# Reviewing nanobody edits against a GyrI-like small molecule binding domain

The target is a GyrI-like small molecule binding domain-containing protein from Bacillota. Its chosen site sets two chemical problems side by side. One part is a helical face rich in tyrosine and other greasy side chains, which calls for close, shape-matched contact. The other is a loop and neighbouring strand crowded with arginine and lysine, where charge matters and an acidic residue sits among the basic ones. A binder has to satisfy both at once.

All structures here are modelled, and each verdict on binding is computed from how a prediction model rated the interface; nothing has been measured.

Target sequence: MKVEWRKQEKEFYIASKKGALLEIPTYQYLLIAGQGDPNGEGFGQAVQALYSFSYGIKMGLKKRTLPEANDYTVFPLEGIWTTTNARAVTEVLDKNDLQYQIMIRQPDFVTAAYVAEIRQEKSGTPLIDQVQFTTLTDGLAYQMLHIGPYDEEAATFQKMEANLAEQGLKKRLLAGYHHREIYLSDPRRTAPEKMKTTLRLFVESQ

Starting nanobody (VHH): QVQLQESGGGLVQAGGSLRLSCAASGNIDDIISEGWYRQAPGKEREFVAAIGFLGATLYADSVKGRFTISRDNAKNTVYLQMNSLKPEDTAVYYCASLDLGYWGQGTQVTVSS

Folding the sequences together gives this model.
Amino acid sequence: MKVEWRKQEKEFYIASKKGALLEIPTYQYLLIAGQGDPNGEGFGQAVQALYSFSYGIKMGLKKRTLPEANDYTVFPLEGIWTTTNARAVTEVLDKNDLQYQIMIRQPDFVTAAYVAEIRQEKSGTPLIDQVQFTTLTDGLAYQMLHIGPYDEEAATFQKMEANLAEQGLKKRLLAGYHHREIYLSDPRRTAPEKMKTTLRLFVESQ
Amino acid sequence: QVQLQESGGGLVQAGGSLRLSCAASGNIDDIISEGWYRQAPGKEREFVAAIGFLGATLYADSVKGRFTISRDNAKNTVYLQMNSLKPEDTAVYYCASLDLGYWGQGTQVTVSS
Repeated sequence: MKVEWRKQEKEFYIASKKGALLEIPTYQYLLIAGQGDPNGEGFGQAVQALYSFSYGIKMGLKKRTLPEANDYTVFPLEGIWTTTNARAVTEVLDKNDLQYQIMIRQPDFVTAAYVAEIRQEKSGTPLIDQVQFTTLTDGLAYQMLHIGPYDEEAATFQKMEANLAEQGLKKRLLAGYHHREIYLSDPRRTAPEKMKTTLRLFVESQ
Repeated sequence: QVQLQESGGGLVQAGGSLRLSCAASGNIDDIISEGWYRQAPGKEREFVAAIGFLGATLYADSVKGRFTISRDNAKNTVYLQMNSLKPEDTAVYYCASLDLGYWGQGTQVTVSS
């Protein structure tokens, strides 16, 4: 059976507008860390590296195995975000202080040995050697669909935080990162007011 | 519903060029990645090129350096510029939405020696 995240794991990726509490399992990821303004060239190069690697894995795996055994739709781009300025919570955020890890989930049948083979095949791609293959576990998380431009996410996060307080939950860091974003639209092709992004806060009981 | 329509195929001499187009229509706001596949007679369909999030591109090794994928978002059209064509490039070329699983009808490219 082909693994299709839009159909089989919809609730994990396409959040409701009202918000939902979920237990997110351990996933394995191709992941690359970066810093600074996501509108800069560094972010675009990191996206290119992840995209090249992820499709390289999918196409190379299909070539090496029986077609129906290991077929899947490549997972959406995700990012976890924080800032280098720990005091920026009460001040205007300078985008140059942003820290991120952007990533694309890999299905469980993708092995580290196979990832190493594809890395070698992609050795000419900029930043390819900075892409890590690792696991992360978000655990208990609260997520909500954001419809609109990225610059309006603060209002959605404020709504999410209010909902957490009502439920006796508080935000938790994941390895120093404040939240996850799952990108369901391409900003180069979808009008800002129509863009869809799943926003995920890591949470725990107060 | 997404409809994909290819155009620009034809007969060309080896060493020549062609440009394929893939126009997308319907509910296109959910499309992130689009690409080209090809199928030669008696062979399995194979990946050629893709363009996705933030314009990231991917090419099969057999076409890298000769083919260029691009996208005009105002026209909702993806292009495949094919240069230095070889008889081995002869195939039906299919446009696809890689995320959503929609396919075009295909356009024939024939490269004569």

Residues are numbered sequentially along each chain, not by an antibody scheme. In the starting model, the binder's first loop (CDR1) faces the target's basic stretch: Asp29 pairs with Lys194, Asp30 with Lys196 and Glu34 with Arg189. The second loop (CDR2) covers the helical face and the loop around Asp186 to Arg188, led by Phe53 and Leu54. The short third loop (CDR3) adds Leu98 against Tyr55 and Leu100 against Arg6.

## S33E

Ser33, in CDR1, makes only marginal contact with the target's Tyr51 and Tyr55. The edit swaps this small polar side chain for a longer, acidic one.

The variant comes out ahead in the prediction, and the edit joins the working design. Glu33 hydrogen-bonds to Tyr55, and binder Phe47 now also meets that tyrosine, while Leu98 loses it. The likely gain is reach: glutamate is long enough to give the tyrosine a polar partner.

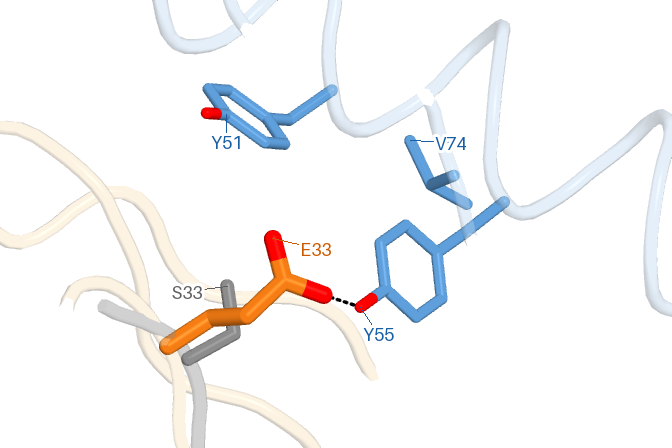
Close-up of S33E near target Tyr51, Tyr55 and Val74, with the old side chain gray, the new one orange and target residues blue. The close-ups each come from a single predicted structure, whose polar contacts are dashed; the text follows the consensus of the predictions, so the two can differ.

## L54E

Leu54, in CDR2, lies against the target's Phe43, Pro187 and Arg188, and its backbone hydrogen-bonds to Asp186 and Arg188. The edit puts an acid in place of the greasy side chain.

In the prediction this variant comes out behind, so Leu54 stays. Glu54 keeps both backbone bonds and the Pro187 contact, and adds a salt bridge with Arg188, but Phe43 is lost. The new charge pair probably doesn't repay the lost greasy contact.

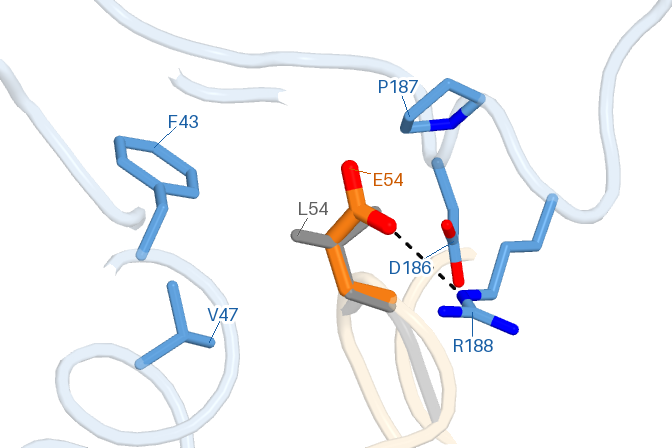
Close-up of L54E with target Phe43, Val47, Asp186, Pro187 and Arg188.

## L58I

Leu58 sits at the end of CDR2, against Tyr51, Ser52 and Tyr55 on the target's helix. Isoleucine is equally greasy and similar in size, but branches closer to the backbone.

The prediction puts this variant ahead, and Ile58 is carried forward. It keeps both tyrosines and drops Ser52, while binder Asp99 gains contact with the target's Trp5. Since greasiness hardly changes, side-chain shape is the likelier cause.

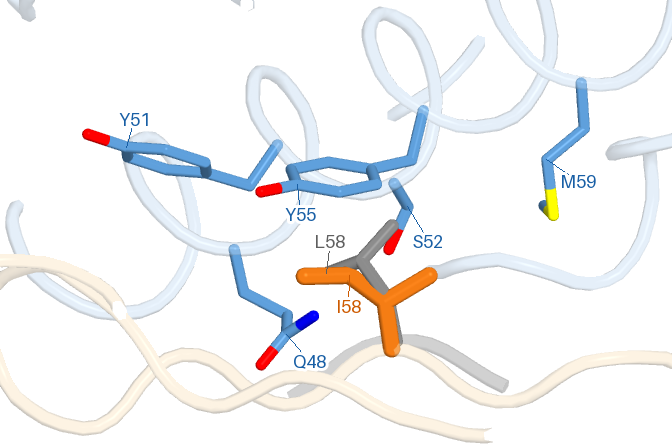
Close-up of L58I with target Gln48, Tyr51, Ser52, Tyr55 and Met59.

## I28T

Ile28, at the start of CDR1, grazes the target's Arg189 and little else. The edit makes it smaller and more polar.

The variant comes out level with the working design, which stays unchanged. Thr28 has no lasting contact with the target. Elsewhere, Arg45 gains a backbone hydrogen bond to Lys62 and Asn76 one to Arg189, while Phe53 loses Ser185. A residue this peripheral probably has little to contribute either way.

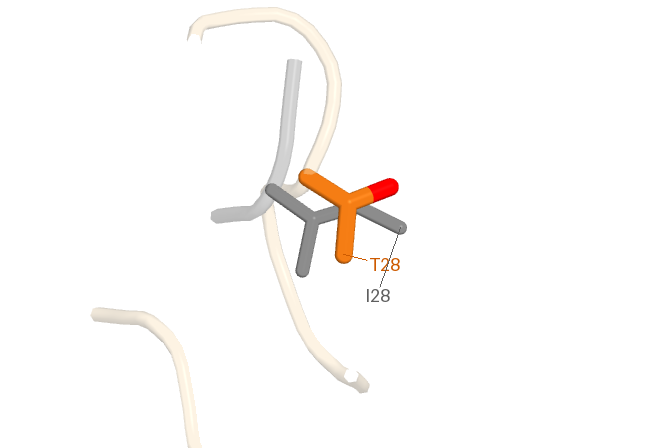
Close-up of I28T, where no target residue is close enough to be drawn.

## G55D

Gly55, in CDR2, has no side chain and only brushes the target's Asp186. Aspartate brings a negative charge to a spot with both an acid and a base nearby.

Predicted binding is about the same, and Gly55 is kept. Asp55 forms a salt bridge with Arg188 but also sits close to Asp186, which carries the same charge. Attraction and repulsion may roughly cancel.

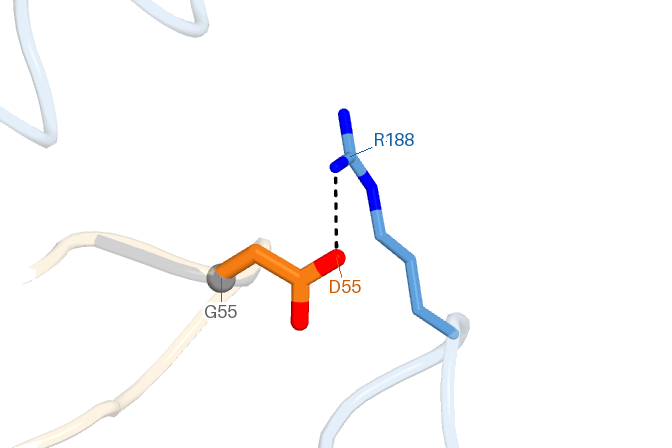
Close-up of G55D with target Arg188.

## I31Y

Ile31, in CDR1, rests against the target's Arg189. Tyrosine is larger, aromatic and able to hydrogen-bond.

This variant falls far behind in the prediction and is not adopted. Tyr31 still meets Arg189, but contacts are lost elsewhere: Ala50 with Tyr55, Phe53 with Ser185, and Asp99 with Trp5. The extra bulk may disturb how the rest of the binder settles.

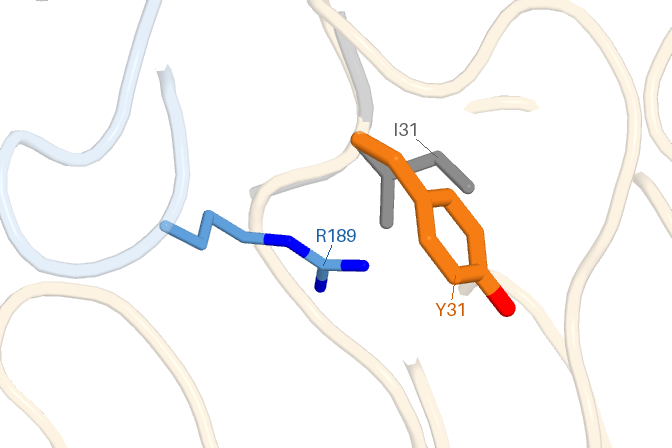
Close-up of I31Y with target Arg189.

## G55P

The same Gly55, with its slight contact to Asp186, is now replaced by proline, which exchanges the most flexible residue for the most rigid.

The result is a large predicted loss, and glycine remains. Pro55 only grazes Gln48. Next to it, Leu54 picks up Val47 but loses its backbone hydrogen bond to Arg188. Proline's stiffness is a plausible cause, as it limits the shapes the loop can take.

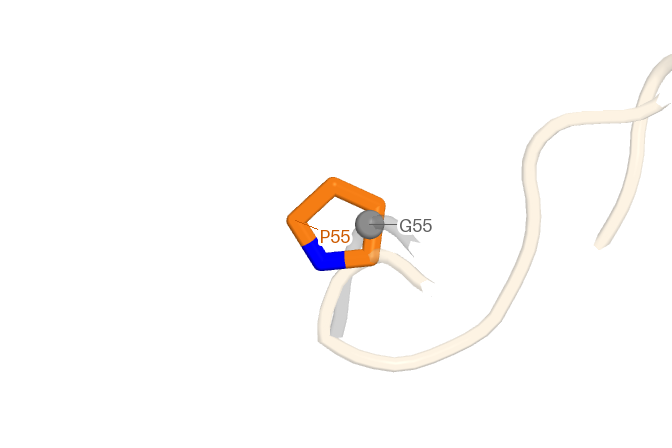
Close-up of G55P, where no target residue is close enough to be drawn.

## T57S

Thr57, in CDR2, hydrogen-bonds to the target's Gln48 through its backbone. Serine keeps the hydroxyl and removes a methyl group.

The two designs come out level in the prediction, so Thr57 stays. Ser57 makes the same backbone bond to Gln48. Because that bond doesn't come from the side chain, a small trim there would be expected to matter little.

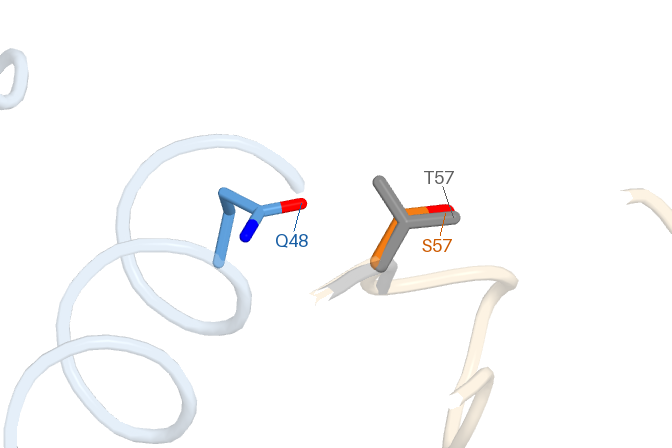
Close-up of T57S with target Gln48.

## L100Y

Leu100, in CDR3, lies against the target's Arg6. Tyrosine offers a larger aromatic ring and a hydroxyl.

The variant comes out behind in the prediction, and Leu100 is retained. Tyr100 keeps the contact with Arg6 and adds a hydrogen bond to it, yet neighbouring Asp99 loses Trp5. The added bond evidently doesn't decide the result; the larger side chain may simply suit this short loop less well.

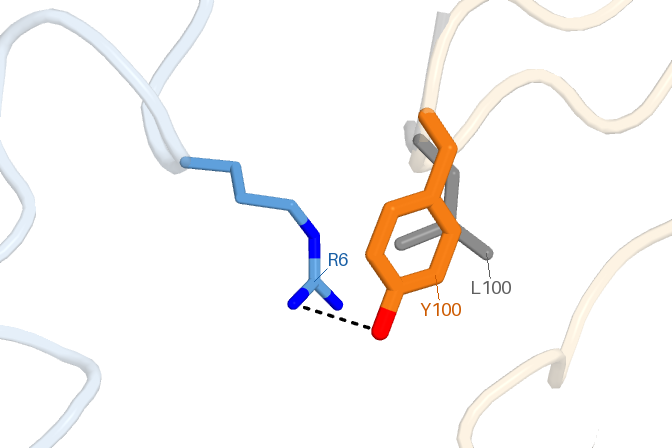
Close-up of L100Y with target Arg6.

## I31W

Position 31 comes up again, with Ile31 still resting against Arg189. Tryptophan is the largest side chain available.

It, too, comes out behind in the prediction, and isoleucine stays. Trp31 holds on to Arg189, but Asp99 loses both its contact with Trp5 and its backbone hydrogen bond to Arg6. As with tyrosine, excess bulk is the simplest explanation.

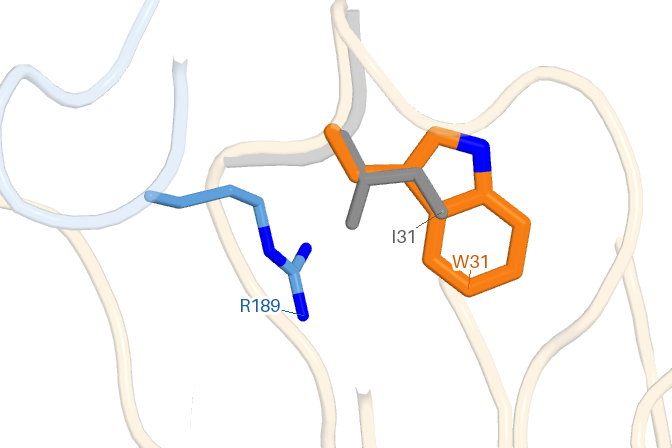
Close-up of I31W with target Arg189.

## G52A

Gly52, in CDR2, only skims the target's Asp186. Alanine adds a single methyl group.

This variant comes out ahead in the prediction, and Ala52 enters the working design. The methyl group now sits against Tyr51, a contact glycine did not make. A small greasy addition beside an aromatic ring is a likely source of the gain.

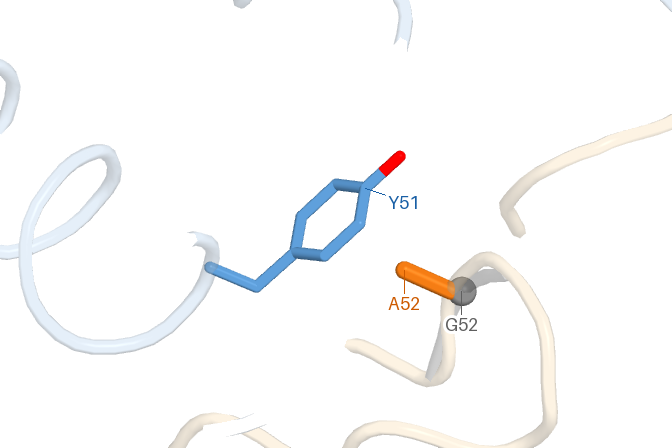
Close-up of G52A with target Tyr51.

## F53W

Phe53, in CDR2, touches Tyr51, Leu77, Tyr183, Ser185, Asp186 and Pro187, more of the target than any other binder residue. Tryptophan is also aromatic, but larger.

In the prediction there is little to choose between them, and Phe53 stays. Trp53 keeps most of these neighbours, reaches Phe43 and Val47, and hydrogen-bonds to the backbone of Ser185. The contacts don't explain why these additions bring no gain.

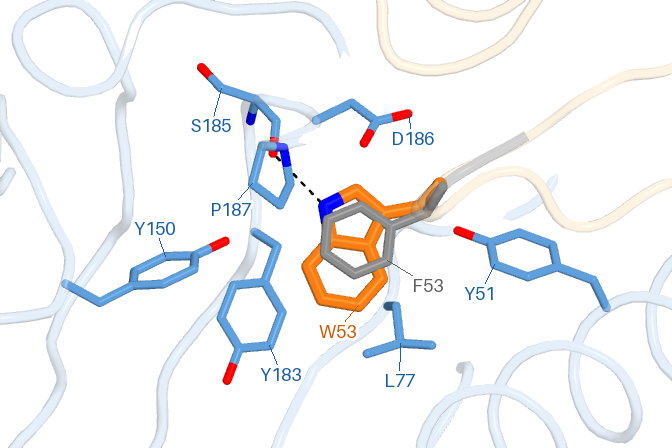
Close-up of F53W with target Tyr51, Leu77, Tyr150, Tyr183, Ser185, Asp186 and Pro187.

## I58D

Ile58, adopted earlier, lies against Tyr51 and Tyr55. The edit replaces it with a shorter, charged side chain.

The variant comes out behind in the prediction, so Ile58 is kept. Asp58 pairs with Lys122, hydrogen-bonds to Ser52 and still meets Tyr55, but loses Tyr51. Here, greasy contact with the tyrosines seems to be worth more than an added charge pair.

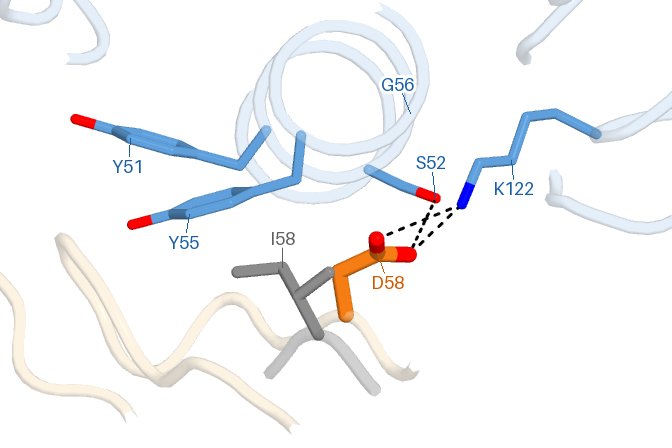
Close-up of I58D with target Tyr51, Ser52, Tyr55, Gly56 and Lys122.

## G55D, with Ala52 in place

This edit returns now that Ala52 is next door but two. Gly55 at this stage makes slight contact with Asp186 and Arg188.

Once more the prediction shows no real difference, and glycine stays. Asp55 again pairs with Arg188 and again crowds the like-charged Asp186, while Phe53 loses Ser185. The same balance of attraction and repulsion would account for it.

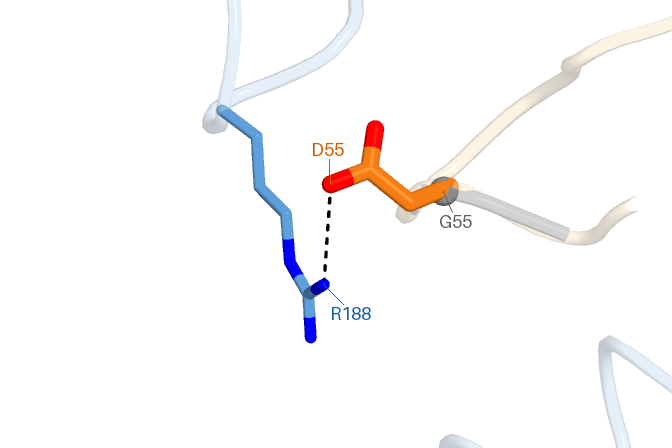
Close-up of G55D on the later working design, with target Arg188.

## F53R

Phe53 still covers Tyr51, Leu77, Tyr183, Ser185, Asp186 and Pro187. Arginine is long and positively charged, with no aromatic ring.

The variant comes out behind in the prediction, leaving Phe53 in place. Arg53 touches nearly all the same residues and adds hydrogen bonds to Tyr150 and to the backbone of Ser185. What it lacks is an aromatic, uncharged surface, which probably matters in this largely greasy pocket.

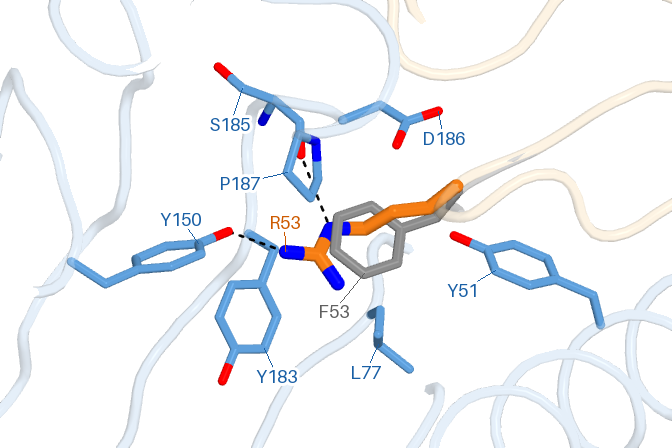
Close-up of F53R with target Tyr51, Leu77, Tyr150, Tyr183, Ser185, Asp186 and Pro187.

## I32T

Ile32, in CDR1, sits against the target's Leu184. Threonine has a similar branched shape but is more polar.

Predicted binding is essentially unchanged, and Ile32 stays. Thr32 meets Ser185 instead of Leu184. One modest contact replaces another, which may be why the balance holds.

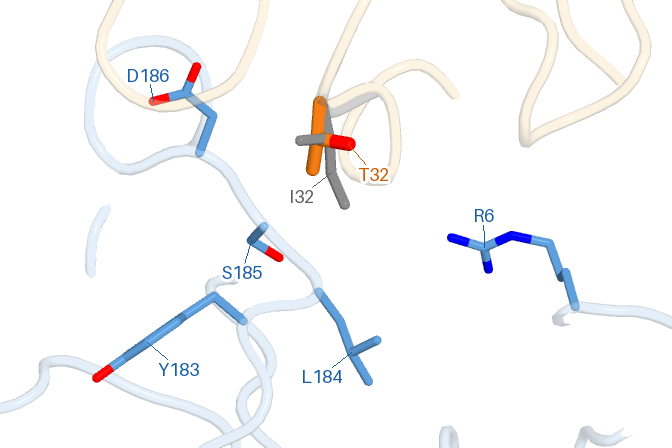
Close-up of I32T with target Arg6, Tyr183, Leu184, Ser185 and Asp186.

## L100I

Leu100 still lies against Arg6. Isoleucine keeps the size and greasiness and changes the branching.

The variant comes out level in the prediction, and Leu100 remains. Ile100 keeps the Arg6 contact, and Ile31 gains a backbone hydrogen bond to Arg189, but Asp99 loses Trp5. That same loss accompanied L100Y, so it can't by itself explain the tyrosine result. Similar size and greasiness fit the even outcome here.

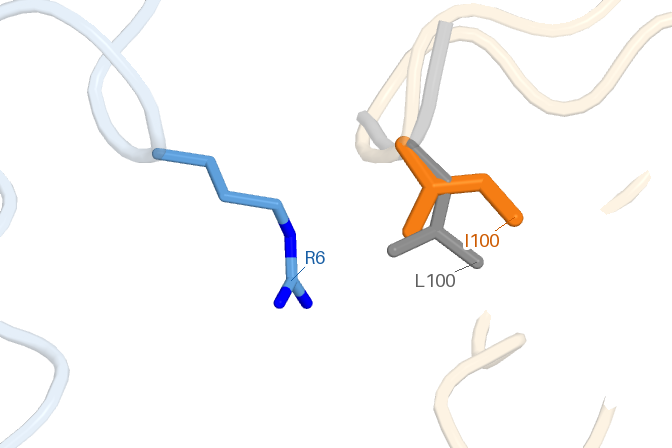
Close-up of L100I with target Arg6.

## The overall best design

The best design is the starting nanobody with S33E, L58I and G52A. It comes out far ahead of the start in the prediction, and its modelled interface is a confident one.

Final design: QVQLQESGGGLVQAGGSLRLSCAASGNIDDIIEEGWYRQAPGKEREFVAAIAFLGATIYADSVKGRFTISRDNAKNTVYLQMNSLKPEDTAVYYCASLDLGYWGQGTQVTVSS

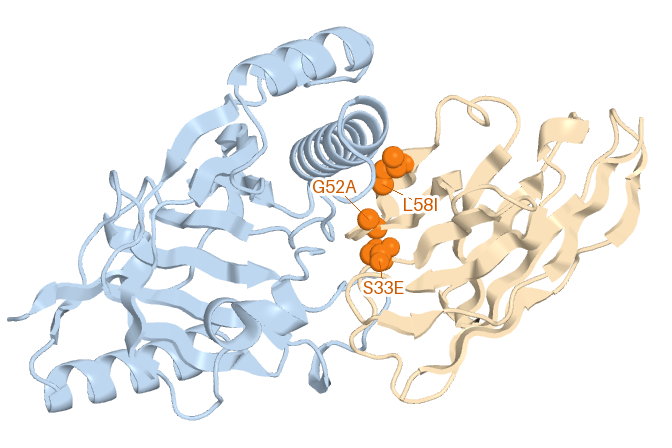
The whole final complex, with the target pale blue, the binder pale orange and the side chains that differ from the start shown as orange spheres.

## What this target wants from a binder

The predictions favor a CDR2 that stays greasy and well fitted to the helical face. Position 53 needs an aromatic side chain: phenylalanine and tryptophan are level, and arginine is worse. Position 54 favors leucine over glutamate, and position 58 favors isoleucine over both leucine and aspartate. At 52, one methyl group against Tyr51 is enough to help. Position 55 gains nothing from aspartate and should not be proline.

In CDR1, glutamate at 33 suits Tyr55. Asp29, Asp30 and Glu34 match the target's basic residues in the models, though no edit tested them. Position 31 favors isoleucine over large aromatics. In CDR3, position 100 accepts leucine or isoleucine against Arg6, but not tyrosine. Positions 28, 32 and 57 tolerate the small changes tried.

The broader lesson is to place acids where they gain a partner without giving up greasy contact. At 54 and 58, a new salt bridge came with a worse prediction; at 33, where serine had little to lose, an acid helped.